Shaping a minibinder against a phosphoribosyltransferase domain

The target is a phosphoribosyltransferase domain-containing protein from the Microgenomates group, and the binder is a 70-residue miniprotein.

Target sequence: MFINREEAGKRLALLILKEKELKNTVIIAIPRGGVVIGRVVSDILEIPLEVLIVKKIPAPNNPELAIGATGSDGVVFWDGDIVKSLRLTKKDKENALLSTQEVIKAREKNLGLKLPDVYRKKILLVDDGVATGSTVAAASLILKKLGSQKIILAVPVIAKRTKGRLSKYFDKIMALEIPYDFSAVGQFYREFPQVDDEEVSELLRSSRINK

Starting binder sequence: MEIYEKIKKMELTLDKSKDADILWAESDKEGFILIAPRKGGPAEVYDYKTIKKVGEITREQFEELLKKVQ

Predicted complex (target, then binder):
Amino acid sequence: MFINREEAGKRLALLILKEKELKNTVIIAIPRGGVVIGRVVSDILEIPLEVLIVKKIPAPNNPELAIGATGSDGVVFWDGDIVKSLRLTKKDKENALLSTQEVIKAREKNLGLKLPDVYRKKILLVDDGVATGSTVAAASLILKKLGSQKIILAVPVIAKRTKGRLSKYFDKIMALEIPYDFSAVGQFYREFPQVDDEEVSELLRSSRINK
Amino acid sequence: MEIYEKIKKMELTLDKSKDADILWAESDKEGFILIAPRKGGPAEVYDYKTIKKVGEITREQFEELLKKVQ
Repeated sequence: MFINREEAGKRLALLILKEKELKNTVIIAIPRGGVVIGRVVSDILEIPLEVLIVKKIPAPNNPELAIGATGSDGVVFWDGDIVKSLRLTKKDKENALLSTQEVIKAREKNLGLKLPDVYRKKILLVDDGVATGSTVAAASLILKKLGSQKIILAVPVIAKRTKGRLSKYFDKIMALEIPYDFSAVGQFYREFPQVDDEEVSELLRSSRINK
Repeated sequence: MEIYEKIKKMELTLDKSKDADILWAESDKEGFILIAPRKGGPAEVYDYKTIKKVGEITREQFEELLKKVQ
């Protein structure tokens, strides 16, 4: 049980510090709660913090079903099996993608984000916890297309089964807790307040490491 | 005080950060990570393997350890 994201981030930073090989590394945080974790890790390890917005692309007739993912730079990953099984046309994919990318652009503008600088860098991808892993898996694929070298997933808590499924997406997965029983990320935190975009912006703006 | 006396006898390595000093304490049997805010206050002591807080030492005690690493 973590007290809050700040305490979890402190412990995560100490775990990462045991890695000893942090040269040429950048922290990529998944907003919104992941930015709290990422800021704590950034401050302790003195590693730059950047943010990647990743959104799943919804199926045209079923918004609960993801047919792919896209990120801050417009890089796209399609789930080929789902796209094929739904018999989606090129136009179906283009329309869903454009709609998703417009949401990402608006979010980047509101947060004042620029494209992460990840080319030939080691990545510490952080979030406040990983339940199903679809978002962080998509993030890995986007970061690879952007030319990153090694991608390490580092989170306070990850579901045991999810860690196993994610091994192909990450060079290493570091976690403080790896429970079998996992309902929601918040169950592992005593205090788990909603993080809004204003707090994300302040955490990024006030970072002394990024300046 | 027991944790401080243990740490005094260990191999110490200083690792610095912008907002805190970090000290590694190791022996052949166990290890600790100490983190002290540069603003002041006690140093927190974490078990090296579990990364769980196991105690605190006073700022004065932490400063004595720093002298040994210099």

The site centers on a target helix that carries Leu14, Leu15 and Leu17 among the positively charged Lys10, Arg11 and Lys18. It also takes in the stretch from Asp43 to Glu46, a loop bearing Leu176 and Glu177, and part of the C-terminal end. The binder meets this mix of hydrophobic and charged groups with its beta strands and their connecting loops.

Every structure and every statement about binding here comes from computation, not from experiment. Each round makes a replacement in the incumbent, the best design so far, and the replacement is carried forward only if the variant ranks better.

Round 1 tries D15F, which is predicted to strengthen binding greatly. Asp15, on the binder's first strand, only grazes target Leu17. Phenylalanine settles against both Leu17 and Leu45 of the target, and binder Ser17 gains a hydrogen bond to the backbone of target Ile44. A carboxylate is costly to bury beside leucines, whereas an aromatic ring can cover them, which probably explains the gain. This variant becomes the incumbent.

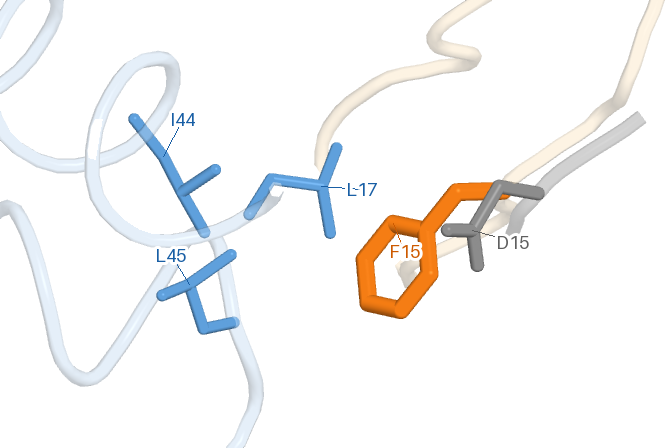
D15F beside target Leu17, Ile44 and Leu45, with the old side chain in gray, the new one in orange and the target's residues in blue. Each close-up shows one of several predicted models, with close polar atoms joined by dashes; some don't hold up in repeat predictions, and the text doesn't count them.

In round 2, K18H leaves predicted affinity about the same. The binder's Lys18, in a loop, makes a backbone hydrogen bond to target Glu46 and lies against target Arg208, a like charge. Histidine keeps both contacts without the charge conflict, so that repulsion seems to cost little. The incumbent stays.

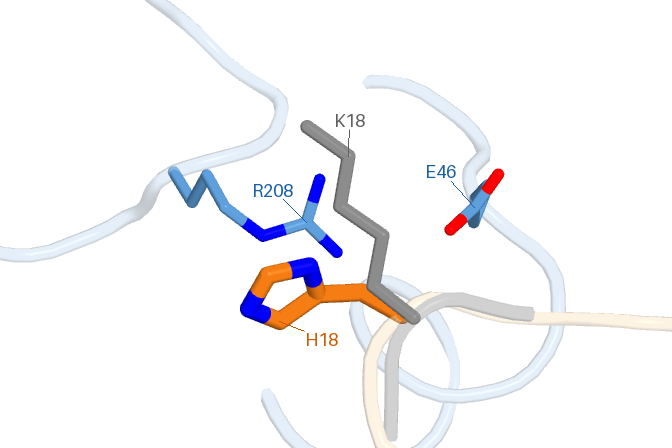
K18H with target Glu46 and Arg208.

Round 3 tests I51K, and the variant is a far poorer predicted binder. Binder Ile51 reaches from a loop to nestle among target Arg11, Leu14, Leu15 and Leu176, and forms a backbone hydrogen bond to Arg11. The lysine variant cannot be placed reliably on the target, so there are no new contacts to read. A likely cause is the penalty for pushing a charge into a cluster of leucines. Ile51 is retained.

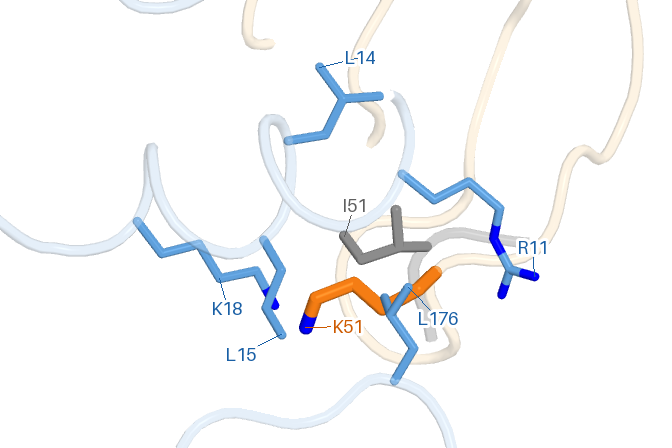
I51K laid onto the earlier design's pose, with target Arg11, Leu14, Leu15, Lys18 and Leu176.

With D19K in round 4, predicted affinity increases. The binder's loop residue Asp19 forms a salt bridge with target Arg208, but also sits close to the negative charge of target Asp43. Lysine gives up the bridge and rests against Asp43. Relieving the repulsion between acids appears to be worth more than the lost pairing, and D19K joins D15F in the incumbent.

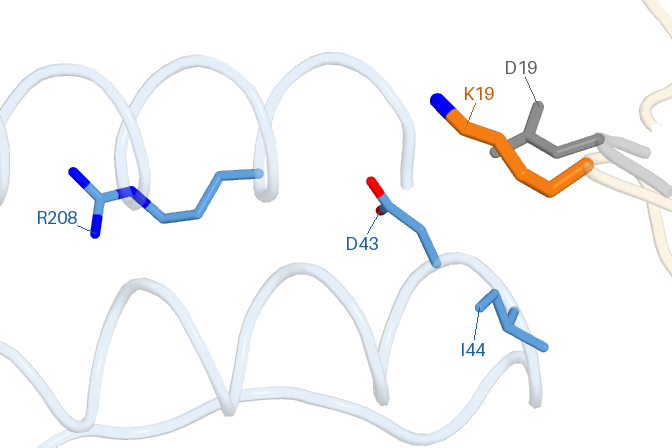
D19K with target Asp43, Ile44 and Arg208.

Round 5 brings K52N, which ranks about level with the incumbent. Lys52, in a binder loop, has only glancing contact with target Arg11 and Glu177, while asparagine makes a hydrogen bond to Arg11. Such a bond at the edge of an interface may do little more than replace one to water. The replacement is not kept.

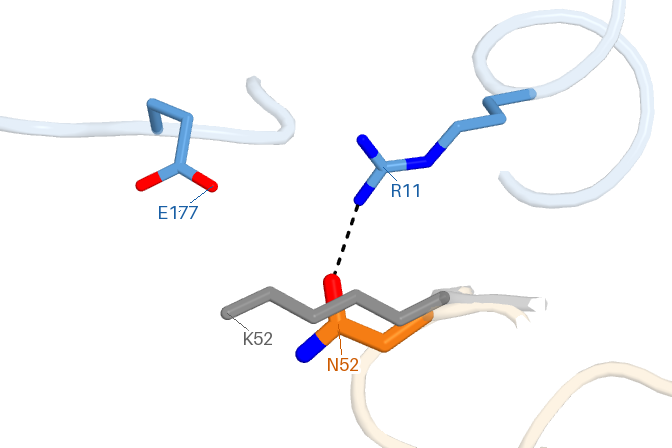
K52N with target Arg11 and Glu177.

I35Y, in round 6, is predicted to improve binding. On the binder's third strand, Ile35 contacts target Lys10 and Leu14. Tyrosine keeps Lys10 and trades Leu14 for target Ile44. Elsewhere, binder Lys19 also comes to rest on Ile44, and binder Tyr46 loses a contact with target Arg11. The longer aromatic side chain plausibly helps by spanning the gap between Lys10 and Ile44. The incumbent now carries D15F+D19K+I35Y.

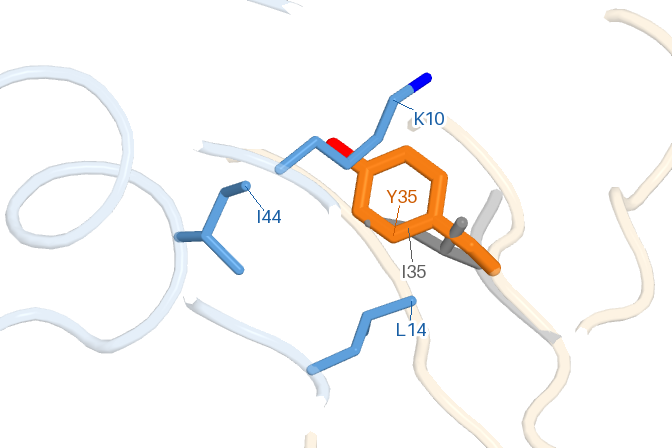
I35Y with target Lys10, Leu14 and Ile44.

Round 7 makes the replacement K49T, with no real change in predicted binding. Binder Lys49 sits in a loop and just brushes target Lys18, as does the threonine. The position seems too peripheral for the loss of length and charge to matter, and lysine stays.

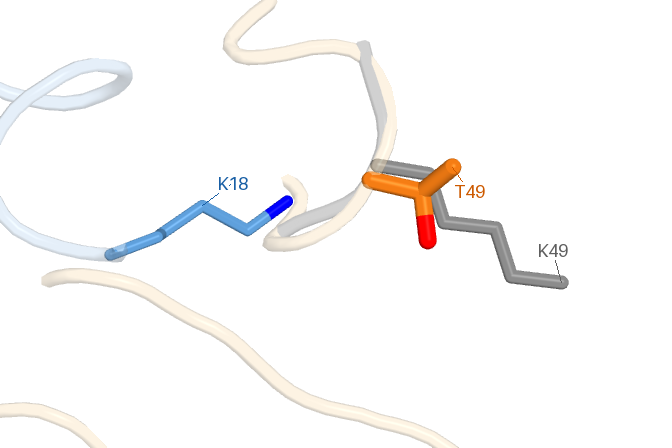
K49T with target Lys18.

Round 8 applies I51K to the current incumbent, and predicted affinity decreases sharply. Where isoleucine sat among target Arg11, Leu14, Leu15 and Leu176, the lysine lies against target Arg39 in a shifted binding pose. The backbone hydrogen bond to Arg11 is gone. Binder Ile22 also loses target Leu17, and target Lys18 loses both its contact with binder Trp24 and its backbone hydrogen bond with binder Tyr48. Together with round 3, this suggests that the leucine cluster will not accept a buried charge. The variant is dropped.

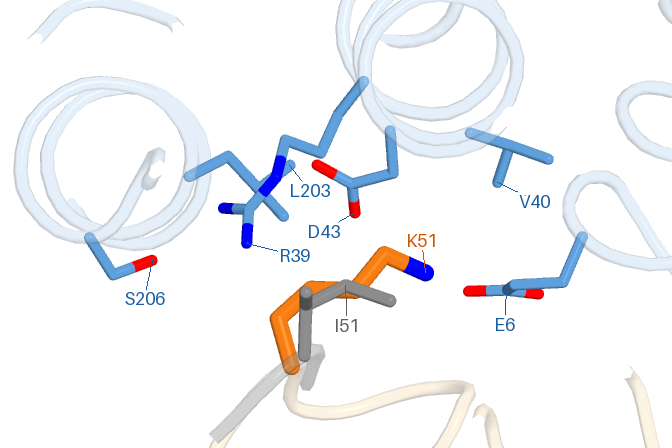
I51K with the old binder laid onto the new pose, showing target Glu6, Arg39, Val40, Asp43, Leu203 and Ser206.

In round 9, Y46F gives about as good a predicted binder as the incumbent. Tyr46, on the binder's fourth strand, leans on target Leu14. Phenylalanine preserves that contact and adds one with target Arg11. The hydroxyl appears dispensable, but removing it brings no advantage, so tyrosine remains.

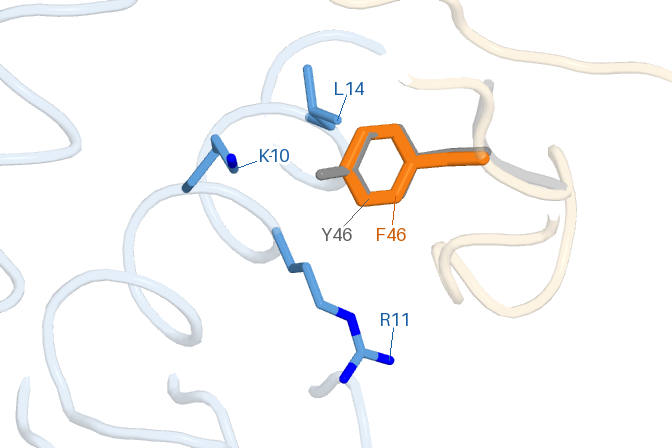
Y46F with target Lys10, Arg11 and Leu14.

Round 10 tries K18A, and predicted affinity holds steady. In this incumbent, binder Lys18 contributes only its backbone hydrogen bond to target Glu46, and alanine makes the same bond. A main-chain interaction can survive the loss of most of a side chain, which likely accounts for the tolerance. The incumbent is unchanged.

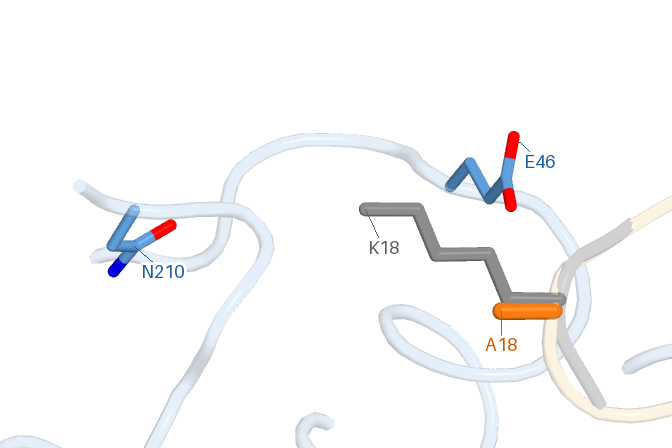
K18A with target Glu46 and Asn210.

I51V, the replacement in round 11, ranks about the same as the incumbent. Valine is one carbon smaller than isoleucine, but is also hydrophobic and branched at the beta carbon. It keeps the contacts with target Arg11, Leu14, Leu15 and Leu176, along with the backbone hydrogen bond to Arg11. That shared shape and chemistry seem sufficient, though with no gain Ile51 stays.

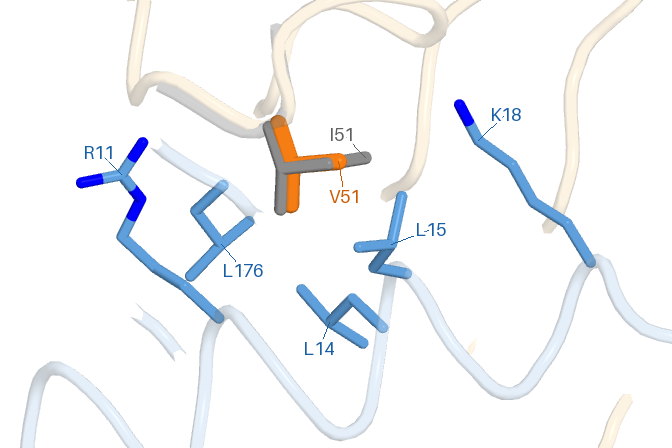
I51V with target Arg11, Leu14, Leu15, Lys18 and Leu176.

Round 12 tests K49Q, which is predicted neither to strengthen nor to weaken binding appreciably. Glutamine, like the lysine it replaces, only skims target Lys18. This agrees with the threonine result in suggesting that binder position 49 adds little to the interface. The replacement is set aside.

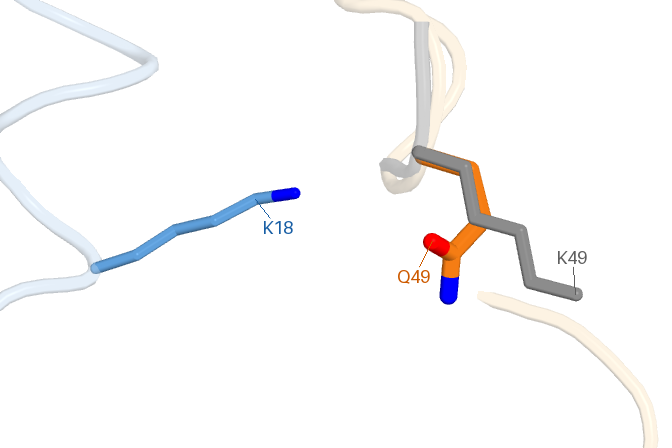
K49Q with target Lys18.

In round 13, Y46I is predicted to weaken binding. The ring of binder Tyr46 lies against target Leu14, which isoleucine hardly reaches, and binder Tyr35 also loses its contact with target Ile44. Since phenylalanine is tolerated here, the position probably needs the reach or flat face of a ring, and hydrophobicity alone falls short. Tyr46 is kept.

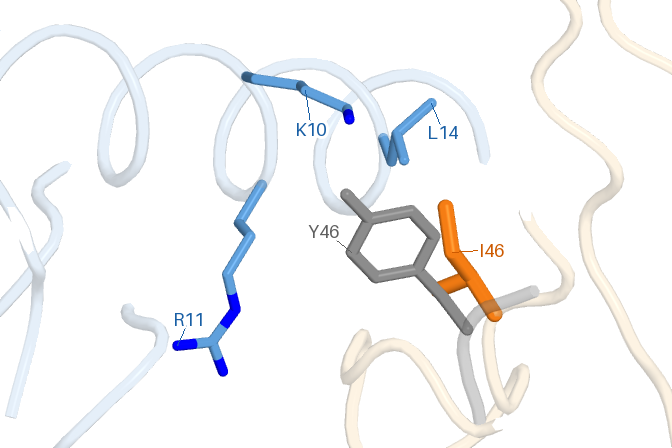
Y46I with target Lys10, Arg11 and Leu14.

Round 14 introduces K18Y, and the ranking scarcely moves. Tyrosine retains the backbone hydrogen bond that binder Lys18 makes to target Glu46. It adds a hydrogen bond to target Asp43 and lies against target Asp43, Glu46, Arg208 and Ile209. The contacts do not explain why these additions bring no benefit, a reminder that touching more of the target need not raise predicted affinity. Lysine stays.

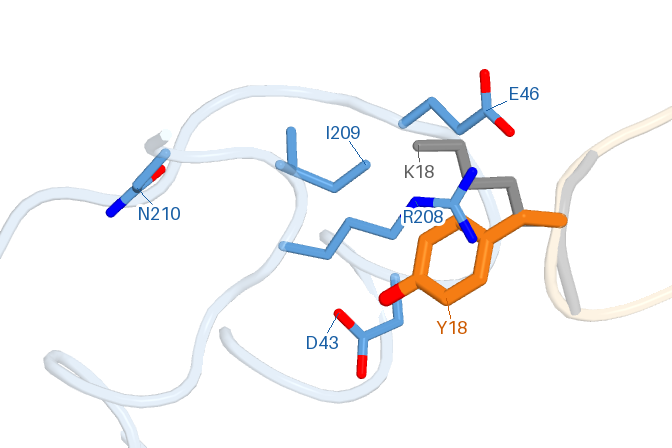
K18Y with target Asp43, Glu46, Arg208, Ile209 and Asn210.

With I51M in round 15, the design is a poorer predicted binder. Methionine keeps the backbone hydrogen bond to target Arg11 and the contacts with target Leu14, Leu15 and Leu176, but its packing moves from Arg11 to target Lys18. A long, flexible side chain may fit this spot less snugly than isoleucine or valine, and may lose more freedom on binding. It is not carried forward.

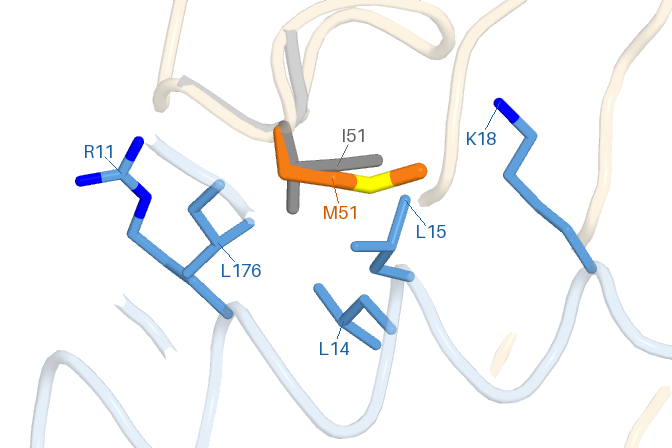
I51M with target Arg11, Leu14, Leu15, Lys18 and Leu176.

Round 16 tries K52Q, leaving predicted binding essentially unchanged. Lysine and glutamine both make only marginal contact with target Arg11 and Glu177. As with asparagine, exchanging one polar side chain for another at this edge seems to matter little, and the incumbent stands.

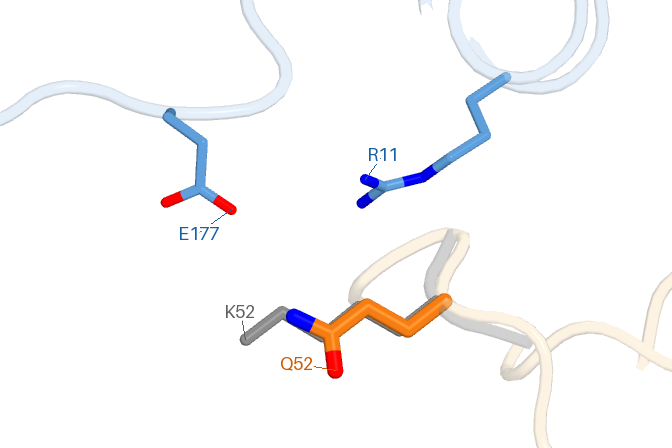
K52Q with target Arg11 and Glu177.

The best design overall is the one from round 6, D15F+D19K+I35Y. It is a far better predicted binder than the start, and its interface is modelled with confidence.

Final binder sequence: MEIYEKIKKMELTLFKSKKADILWAESDKEGFILYAPRKGGPAEVYDYKTIKKVGEITREQFEELLKKVQ

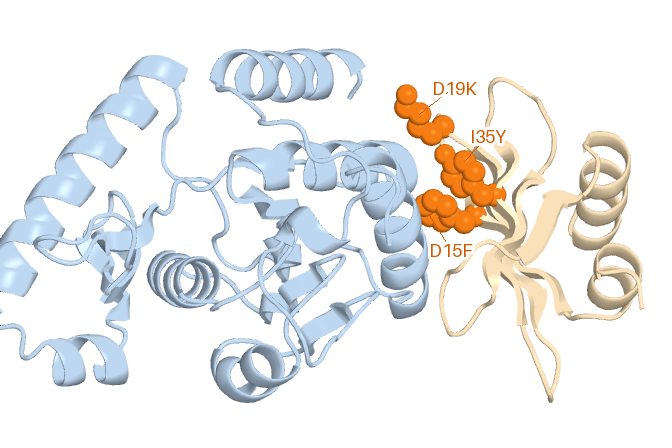
The whole final complex, with the target in pale blue, the binder in pale orange and the side chains that differ from the start as orange spheres.

Against this target, the predictions favor well-fitted hydrophobic side chains over the site's leucines. At binder position 15, that means phenylalanine rather than aspartate against target Leu17 and Leu45. At position 51, it means isoleucine or valine among target Leu14, Leu15 and Leu176. Aromatic rings are preferred to isoleucine at binder position 46, where tyrosine or phenylalanine covers target Leu14, and at position 35, where tyrosine reaches target Lys10 and Ile44. Beside target Asp43, binder position 19 fares better as lysine than as aspartate.

Other contacts support the modelled interface, though no replacement tests them. Binder Ile22, Trp24 and Ile33 between them cover target Leu14, Leu17 and Lys18, and binder Glu44 forms a salt bridge with target Lys10. Hydrogen bonds involving the backbone link binder Ser17 to target Ile44, binder Tyr48 to target Lys18, and binder Thr50 to target Arg11.

Binder positions 18, 49 and 52 accept every replacement tried without improving, even when new hydrogen bonds appear. The predictions disfavor methionine at 51, the shorter reach of isoleucine at 46 and an acid next to target Asp43. Most of all, they disfavor a charged side chain facing the target's leucines, whether aspartate at 15 or lysine at 51.